The target is an HTH LytTR-type domain-containing protein from Idiomarinaceae.

Target sequence: MTTPINYIPVKSIGRIRFIAVDDIVWIKGAANYVEIHLPDGMVLHRETLSSLEERLDPELFVRVHRSAIVNIEHLHEITSELGRYSLVELKNGQEIRIGNAYRRDLFQSLGLDAVS

Starting nanobody, numbered sequentially along the chain: QVQLVESGGGVVQPGRSLRLSCAASGSISRLYEMGWYRQAPGKQRELVASIRVVRGRTNYADSVKGRFTISRDNSKNTMYLQMNSLKPEDTAVYYCYANKWGVSGGRITLEGNYWGQGTQVTVSS

Co-folded model of the target and the binder:
């Protein structure tokens, strides 16, 4: 068992920015890059969403969609559409779709097994 | 309605230990987080420690790290705070809290904190 990372080293020309994991609101994946969404902006980082997921603390970060990981501490609300819980709203107002394949694991990690 | 009943407070000398307990009852399905706040006279209530119900992730205030340990017994729906190496500055009323998911009208949101009555911890020589 490996210890989850506390910082992500994000490279740009001539510098490395260390992003504190606790500052991350959510992460959006796009092939071999992720958008790391922070309270004050977004940073591009070269890593796949799956690779990053393996390094993050699963008690804090949950995959909700094939292209989205959310920080549970920023989760505000889950809402249904057409009789199915399909949307996460974050405390900053961001809305993210729940992928069908990810809904059970999300609900399980939140202690919502009986609802789903 | 979640009911929280604290116990284990008391008067102890500096350097000694106490163990607080908080038993949860009532509508306790979908509990998400439990923990402890404390409030000293003339001060604002501050978080001491928290624990996630599902996987037991813990969090501690800096002032208590290494001295206090939060834990939960899932079979008894009871949370504990082991307080070691107590200092006079730990003197406060300790409040148990719990948070749970509410489900209504196609929405799932946290219901806000439920609170216990508080238990006094006094550390003095």
């Amino acid at each position: 068992m490996t210890t989850p990372i506390n910082y992500i080293p994000v490279k740009s020309i001539g510098r490395i920015r260390f992003i504190a994991v606790d500052d991350i609101v959510w992460i959006k994946g796009a092939a071999n890059y992720v958008e790391i969404h922070l309270p004050d902006g977004m940073v591009l980082h070269r890593e796949t969403l799956s690779s990053l997921e393996e390094r993050l603390d699963p008690e804090l970060f949950v995959r909700v969609h094939r292209s989205a990981i959310v920080n549970i501490e920023h989760l505000h609300e889950i809402t249904s559409e057409l009789g199915r819980y399909s949307l996460v709203e974050l405390k900053n107002g961001q809305e993210i779709r729940i992928g069908n394949a990810y809904r059970r694991d999300l609900f399980q990690s939140l202690g919502l097994d009986a609802v789903s | 309605q979640v009911q929280l009943v604290e116990s284990g407070g008391g008067v102890v000398q500096p350097g000694r230990s106490l163990r607080l307990s908080c038993a949860a009852s009532g509508s306790i399905s979908r509990l998400y987080e439990m923990g402890w706040y404390r409030q000293a006279p003339g001060k604002q209530r501050e978080l001491v420690a928290s624990i996630r119900v599902v996987r037991g992730r813990t969090n501690y205030a800096d002032s208590v790290k290494g001295r206090f340990t939060i834990s939960r017994d899932n079979s008894k729906n009871t949370m504990y705070l082991q307080m070691n190496s107590l200092k006079p500055e730990d003197t406060a009323v300790y409040y148990c809290y719990a948070n749970k998911w509410g489900v209504s009208g196609g929405r799932i949101t946290l219901e806000g904190n439920y609170w216990g009555q508080g238990t006094q911890v006094t550390v003095s020589s």

All structures and binding outcomes described here were computed, and none was measured.

## Mutant 1: positions 32, 57 and 113

The binder's tyrosine 32 was changed to arginine, arginine 57 to lysine and asparagine 113 to aspartate. Tyr32 (CDR1) had rested on target Ile72, while Asn113 (CDR3) had no stable contact. Arg57 (CDR2) had formed a salt bridge with target Asp57, hydrogen-bonded through backbone to Glu59 and lain against Glu59 and Leu60.

The predicted stability of the complex was about unchanged, and the starting design remained the current lead. Arg32 paired with target Glu73, and Asp113 stayed unengaged. Lys57 kept the salt bridge but lost the hydrogen bond and Leu60, so gains and losses may have cancelled.

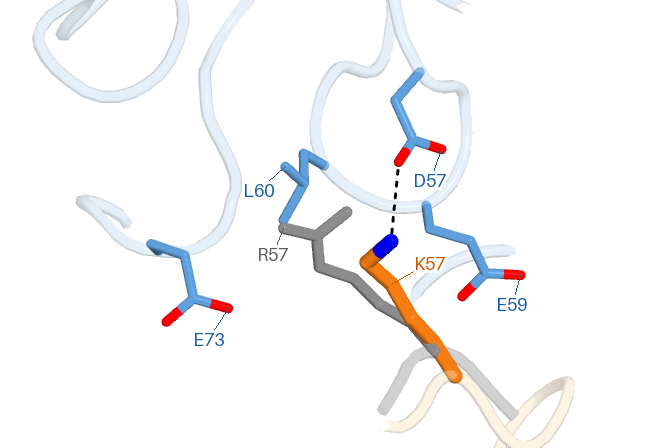
Arginine 57 to lysine near target Asp57, Glu59, Leu60 and Glu73, with the old side chain gray, the new one orange and target residues blue. Here and below, any dashes link polar atoms that lie close in one sampled model; the text counts only contacts that most of the models share.

## Mutant 2: position 55

Arginine 55, a CDR2 residue lying against target Glu59, became glycine.

In the model, this left the binder better at binding, and the mutant became the current lead. Gly55 only grazed Glu59, but the binder's Val54 now met target Ser109. Removing the side chain may have let the loop settle closer.

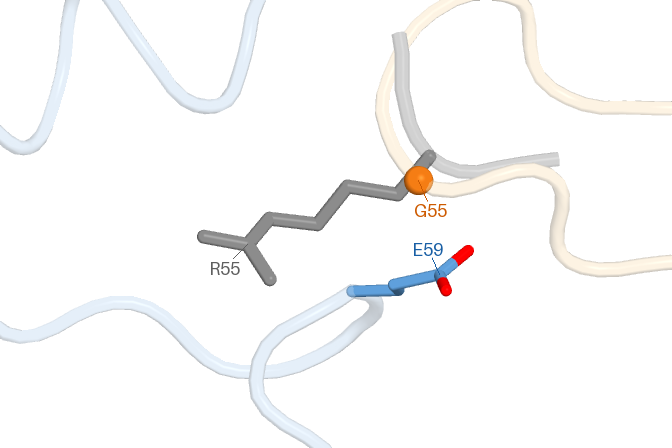
Arginine 55 to glycine beside target Glu59.

## Mutant 3: positions 54, 55 and 57

This mutant changed valine 54 to histidine, glycine 55 to histidine and arginine 57 to leucine. Val54 had touched target Ser109, Gly55 had skimmed Glu59, and Arg57 had engaged Asp57 and Glu59.

Binding was expected to be far weaker than the current lead's. His54 hydrogen-bonded to the backbone of target Gln108 and touched Gly111, while His55 bonded to Glu59 and touched Ser109. Leu57 reached only target Leu60. The new contacts possibly could not repay the lost salt bridge.

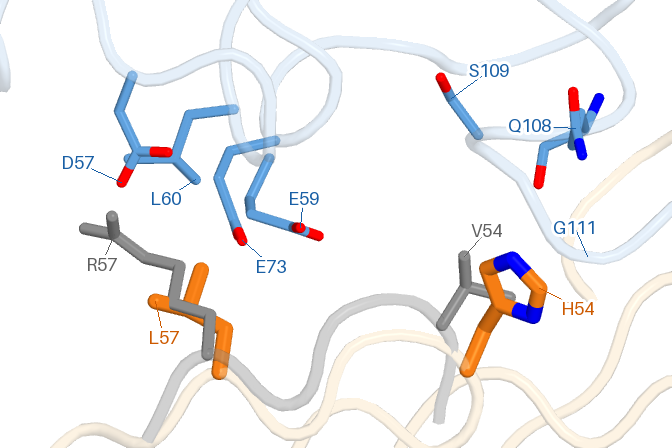
Valine 54 to histidine and arginine 57 to leucine, with target Asp57, Glu59, Leu60, Gln108, Ser109 and Gly111.

## Mutant 4: positions 57 and 103

Arginine 57, the partner of target Asp57 and Glu59, became isoleucine. In CDR3, valine 103, which had leaned on target Val115, became proline.

The pair was predicted to be highly unfavorable for binding. The model could not place the binder reliably, so no new contacts could be read. Isoleucine cannot form a salt bridge and proline restricts the backbone; either might have been responsible.

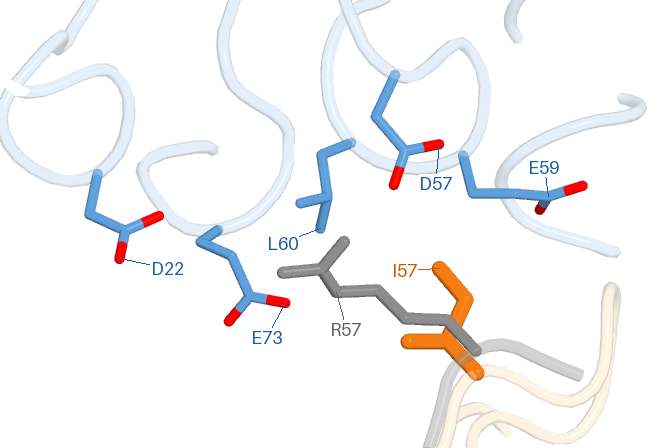
Arginine 57 to isoleucine, with target Asp22, Asp57, Glu59, Leu60 and Glu73.

## Mutant 5: position 100

Lysine 100, a CDR3 residue without a lasting target contact, became tyrosine.

The mutation destabilized the modelled complex. Tyr100 also found no partner. Elsewhere, the binder's Arg57 gained a salt bridge with target Asp22, and Val54 left target Ser109. These shifts did not clearly explain the result, which may have arisen through loop shape or charge.

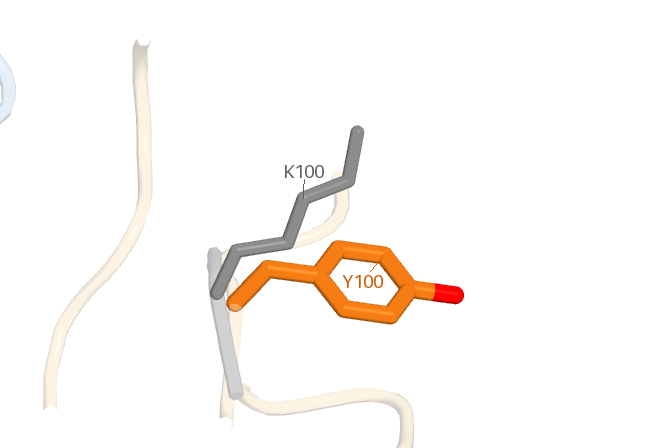
Lysine 100 to tyrosine, with no target residue close enough to draw.

## Mutant 6: positions 30, 109 and 112

Here the mutations were arginine 30 to tyrosine in CDR1, and threonine 109 to lysine and glycine 112 to valine in CDR3. Arg30 had contacted target Leu112 and Thr109 target Glu77; Gly112 had no regular partner.

The binder appeared no better or worse at binding in the model, and the current lead stood. Tyr30 covered target Leu112 and Val115, Lys109 lay along His76 and Glu77, and Val112 stayed unengaged. The binder's Val54 lost target Ser109, perhaps offsetting the additions.

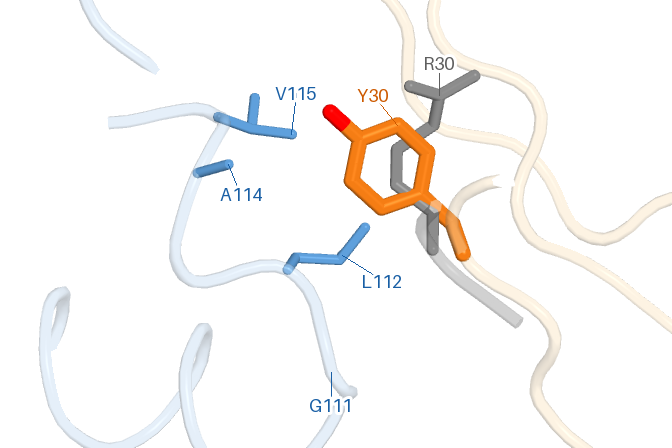
Arginine 30 to tyrosine near target Gly111, Leu112, Ala114 and Val115.

## Mutant 7: position 32

Tyrosine 32, which had rested on target Ile72, was changed to arginine, this time alone.

Expected binding was on par with the current lead's, and the mutation was not kept. Arg32 sat near the like-charged target Lys91, and the binder's Glu33 near target Glu73. Binder Arg52 lost its hydrogen bond to target Glu59, while Arg57 exchanged Glu59 for Asp22. That so much moved with little effect suggested a tolerant position.

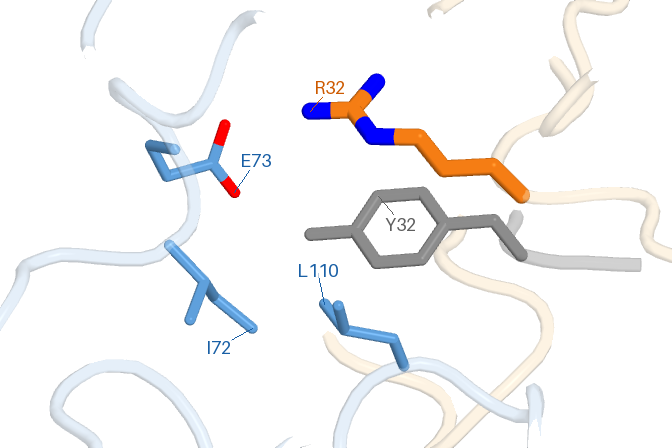
Tyrosine 32 to arginine near target Ile72, Glu73 and Leu110.

## Mutant 8: positions 99, 109 and 112

Within CDR3, asparagine 99 became serine, threonine 109 became lysine and glycine 112 became valine. Of the old residues, only Thr109 had a consistent contact, with target Glu77.

The combination was computed to be favorable for binding and became the current lead. Lys109 lay against Glu77, a reasonable neighbor for a positive charge, although no salt bridge appeared. Ser99 and Val112 stayed unengaged, so the contacts left the gain unexplained. Mutant 6 had shared Lys109 and Val112 without improving, which hinted at Ser99, but it had also carried Tyr30.

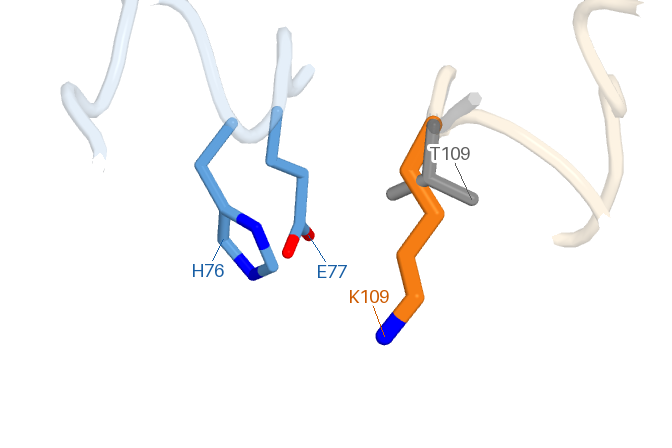
Threonine 109 to lysine beside target His76 and Glu77.

## Mutant 9: positions 32 and 54

Tyrosine 32 was changed to asparagine and valine 54 to alanine. By now Tyr32 only brushed target Ile72 and Leu110, and Val54 was similarly loose against Glu59, Gln108, Ser109 and Gly111.

The modelled complex was about as stable as before, so neither mutation was carried forward. Asn32 had no stable contact, and Ala54 skimmed target residues 108 to 111. The binder's Arg30 and Ile108 gained target Val115, while Arg57 and Trp101 lost hydrogen bonds to target Glu59 and Leu110, respectively. Both replaced side chains had probably contributed little.

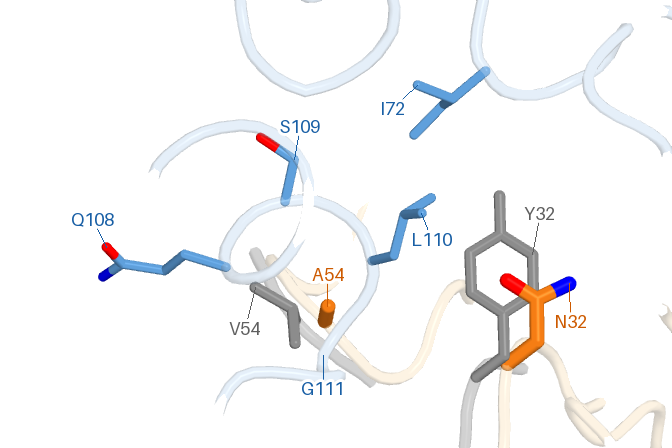
Valine 54 to alanine and tyrosine 32 to asparagine, with target Ile72, Gln108, Ser109, Leu110 and Gly111.

## Mutant 10: positions 52 and 55

In CDR2, arginine 52 became aspartate and glycine 55 returned to arginine. Arg52 had bonded to the backbone of target Glu59, touched Ile72 and formed a salt bridge with Glu73. Gly55 had grazed Glu59.

The model made this binder much worse at binding. Asp52 put a negative charge beside target Glu73. Arg55 formed salt bridges with target Asp22 and Asp57, but binder Arg57 lost Glu59 and Arg30 lost target Leu112. Charge repulsion plausibly added to the cost of refilling position 55.

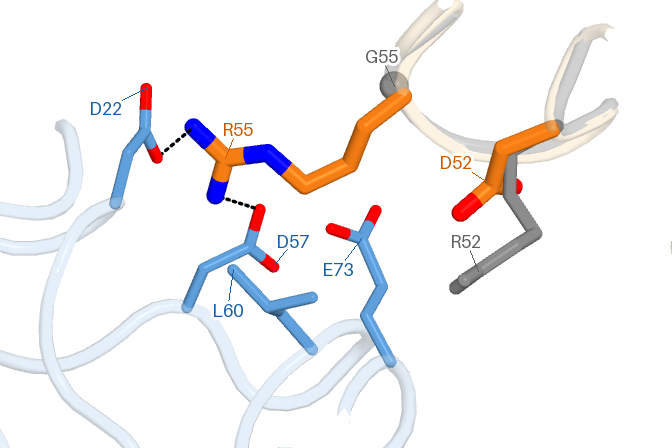
Glycine 55 to arginine and arginine 52 to aspartate near target Asp22, Asp57, Leu60 and Glu73, with the old binder laid onto the new pose.

## Mutant 11: position 30

Arginine 30, which had lain against target Leu112, became glutamine.

Binding was expected to be weaker than the current lead's. Gln30 still touched Leu112, so the contacts offered no clear explanation. A smaller polar side chain may have covered this hydrophobic spot less well.

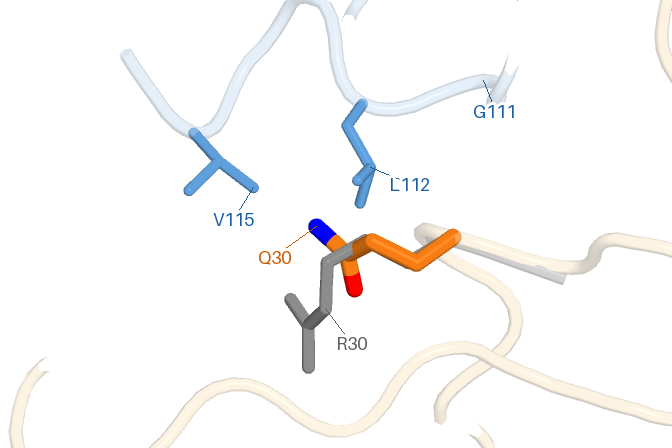
Arginine 30 to glutamine near target Gly111, Leu112 and Val115.

## Mutant 12: position 55

Glycine 55, just within reach of target Glu59, became lysine.

The mutation was unfavorable for predicted binding. Lys55 lay against Glu59 without forming a salt bridge, much as the original arginine had. Glycine's small size or backbone freedom seemed to matter more here than an opposite charge.

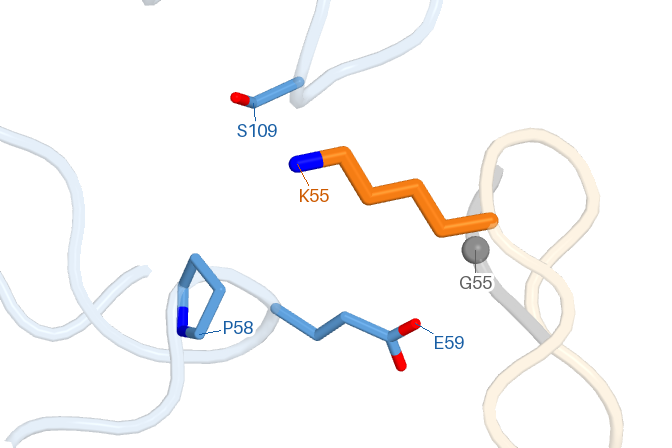
Glycine 55 to lysine near target Pro58, Glu59 and Ser109.

## Mutant 13: positions 30 and 32

This mutant combined arginine 30 to tyrosine with tyrosine 32 to asparagine. Arg30 had contacted target Leu112, and Tyr32 had lightly touched target Ile72 and Leu110.

The pair stabilized the predicted complex, making this the current lead. Tyr30 spread over target Leu112 and Val115, a hydrophobic surface suited to a ring, while Asn32 had no steady partner. The binder's Leu110 gained packing and a backbone-to-backbone hydrogen bond with target His76. Arg57 let go of target Glu59, and Trp101 lost its hydrogen bond to target Leu110. Each mutation had appeared earlier in a neutral combination, so the gain may have depended on their pairing or on the surrounding sequence.

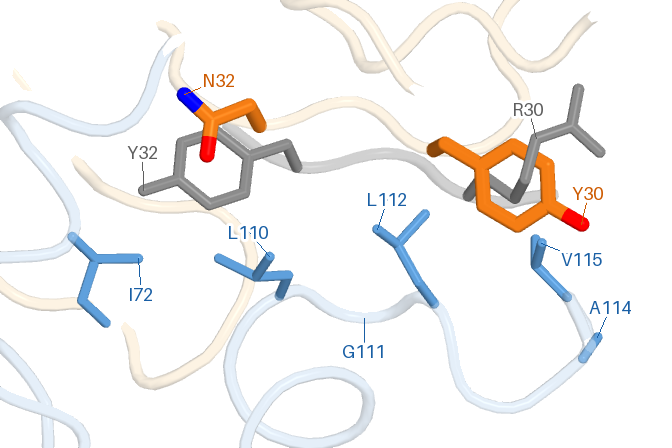
Arginine 30 to tyrosine and tyrosine 32 to asparagine, with target Ile72, Leu110, Leu112 and Val115.

## Mutant 14: positions 55, 57 and 106

Glycine 55 became serine, arginine 57 became phenylalanine and glycine 106 became serine. Gly55 had skimmed target Glu59. Arg57 now had salt bridges with target Asp22, Asp57 and Glu73 and touched Leu60, while Gly106 (CDR3) hydrogen-bonded through its backbone to target Ser80.

In the model, the binder came out worse at binding. Ser55 touched Glu59, Ser106 kept the backbone pairing with Ser80, and binder Gly105 gained a hydrogen bond to target Tyr85. Phe57 retained only Leu60, making the lost salt bridges a likely cause.

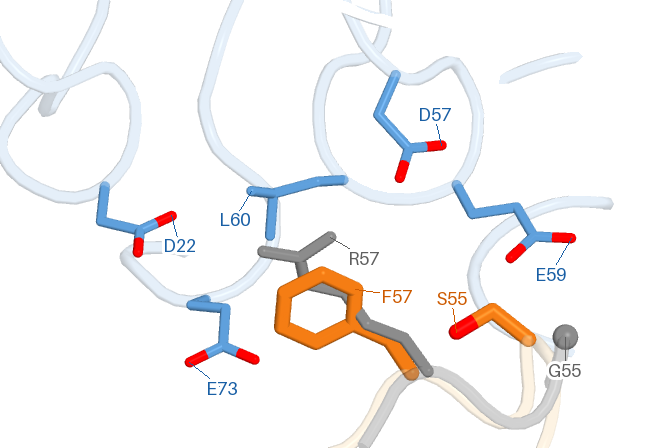
Arginine 57 to phenylalanine and glycine 55 to serine, with target Asp22, Asp57, Glu59, Leu60 and Glu73.

## Mutant 15: positions 52 and 54

Arginine 52 was changed to histidine and valine 54 to serine. Arg52 by now had only glancing contact with target Glu59, Ile72 and Leu110, as had Val54 with target residues 108 to 111.

Expected binding fell below the current lead's. His52 hydrogen-bonded to target Glu73 and Ser54 to the backbone of target Ser109, but binder Leu110 stopped packing against target His76. The new bonds may not have compensated for this and for the loss of positive charge near an acidic surface.

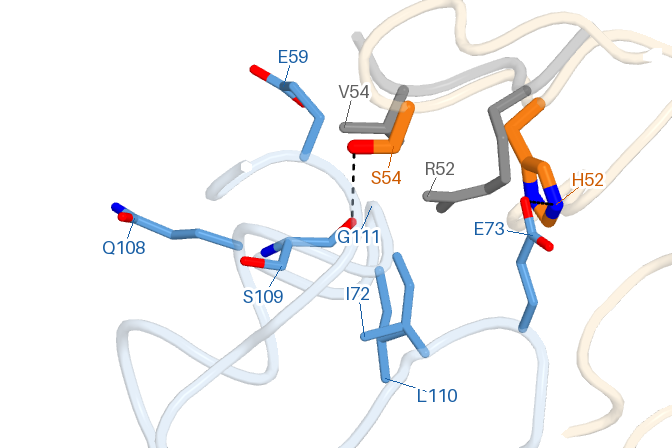
Valine 54 to serine and arginine 52 to histidine, with target Glu59, Ile72, Glu73 and Ser109.

## Mutant 16: positions 52, 57 and 106

The mutations were arginine 52 to methionine, arginine 57 to glycine and glycine 106 to histidine. Arg52 had brushed target Glu59, Ile72 and Leu110; Arg57 had paired with Asp22, Asp57 and Glu73; and Gly106 had bonded to Ser80.

Together they were predicted to be strongly unfavorable for binding. Met52 lay on target Ile72 and Glu73, His106 added side-chain bonding to Ser80, and binder Val54 met target Ser109 and Leu110. Gly57 scarcely reached Leu60. Stripping both arginines from the acidic patch probably outweighed the gains.

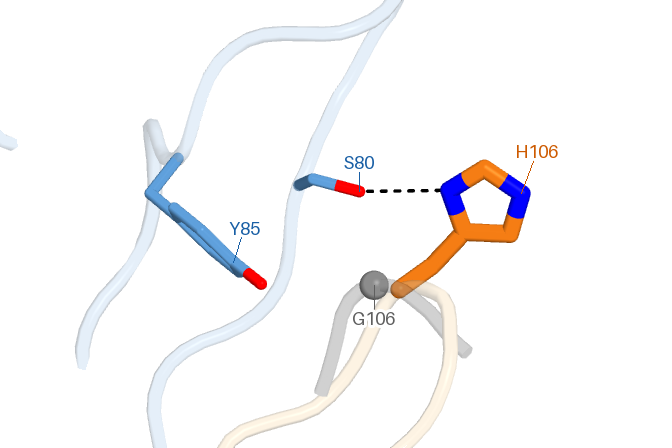
Glycine 106 to histidine beside target Ser80 and Tyr85.

## What the predictions favor

Mutant 13 was the best design, with far better predicted binding than the start and a confidently modelled interface. It carried Tyr30, Asn32, Gly55, Ser99, Lys109 and Val112.

Final sequence: QVQLVESGGGVVQPGRSLRLSCAASGSISYLNEMGWYRQAPGKQRELVASIRVVGGRTNYADSVKGRFTISRDNSKNTMYLQMNSLKPEDTAVYYCYASKWGVSGGRIKLEVNYWGQGTQVTVSS

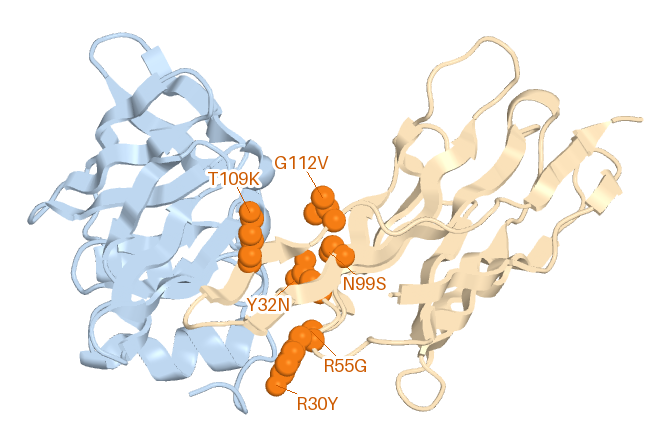
The final complex, with the target pale blue, the binder pale orange and the side chains that differ from the start as orange spheres.

CDR3 carried much of the interface. The backbones of binder Gly106, Ile108 and Leu110 paired with target Ser80, Ile78 and His76 along a strand, and Arg107 formed a salt bridge with target Glu77, with Lys109 alongside. Binder Trp101 lay against target Leu75, His76, Leu110 and Leu112, and Ile108 against target Ile78, Tyr85, Phe107 and Leu112. Large hydrophobic side chains appeared to suit both sites, though neither was varied. Binder Tyr30 and Val103 covered target Val115.

The predictions favored a positive side chain at binder position 57, facing target Asp22, Asp57 and Glu73. Every mutant with an uncharged residue there, or without Arg52, fared worse, though each carried other mutations too. They also favored glycine at 55, lysine over tyrosine at 100, and arginine or tyrosine rather than glutamine at 30, while position 32 was tolerant. They argued against long side chains at 55, a negative charge at 52, and trading the salt bridges of the acidic patch for scattered hydrogen bonds.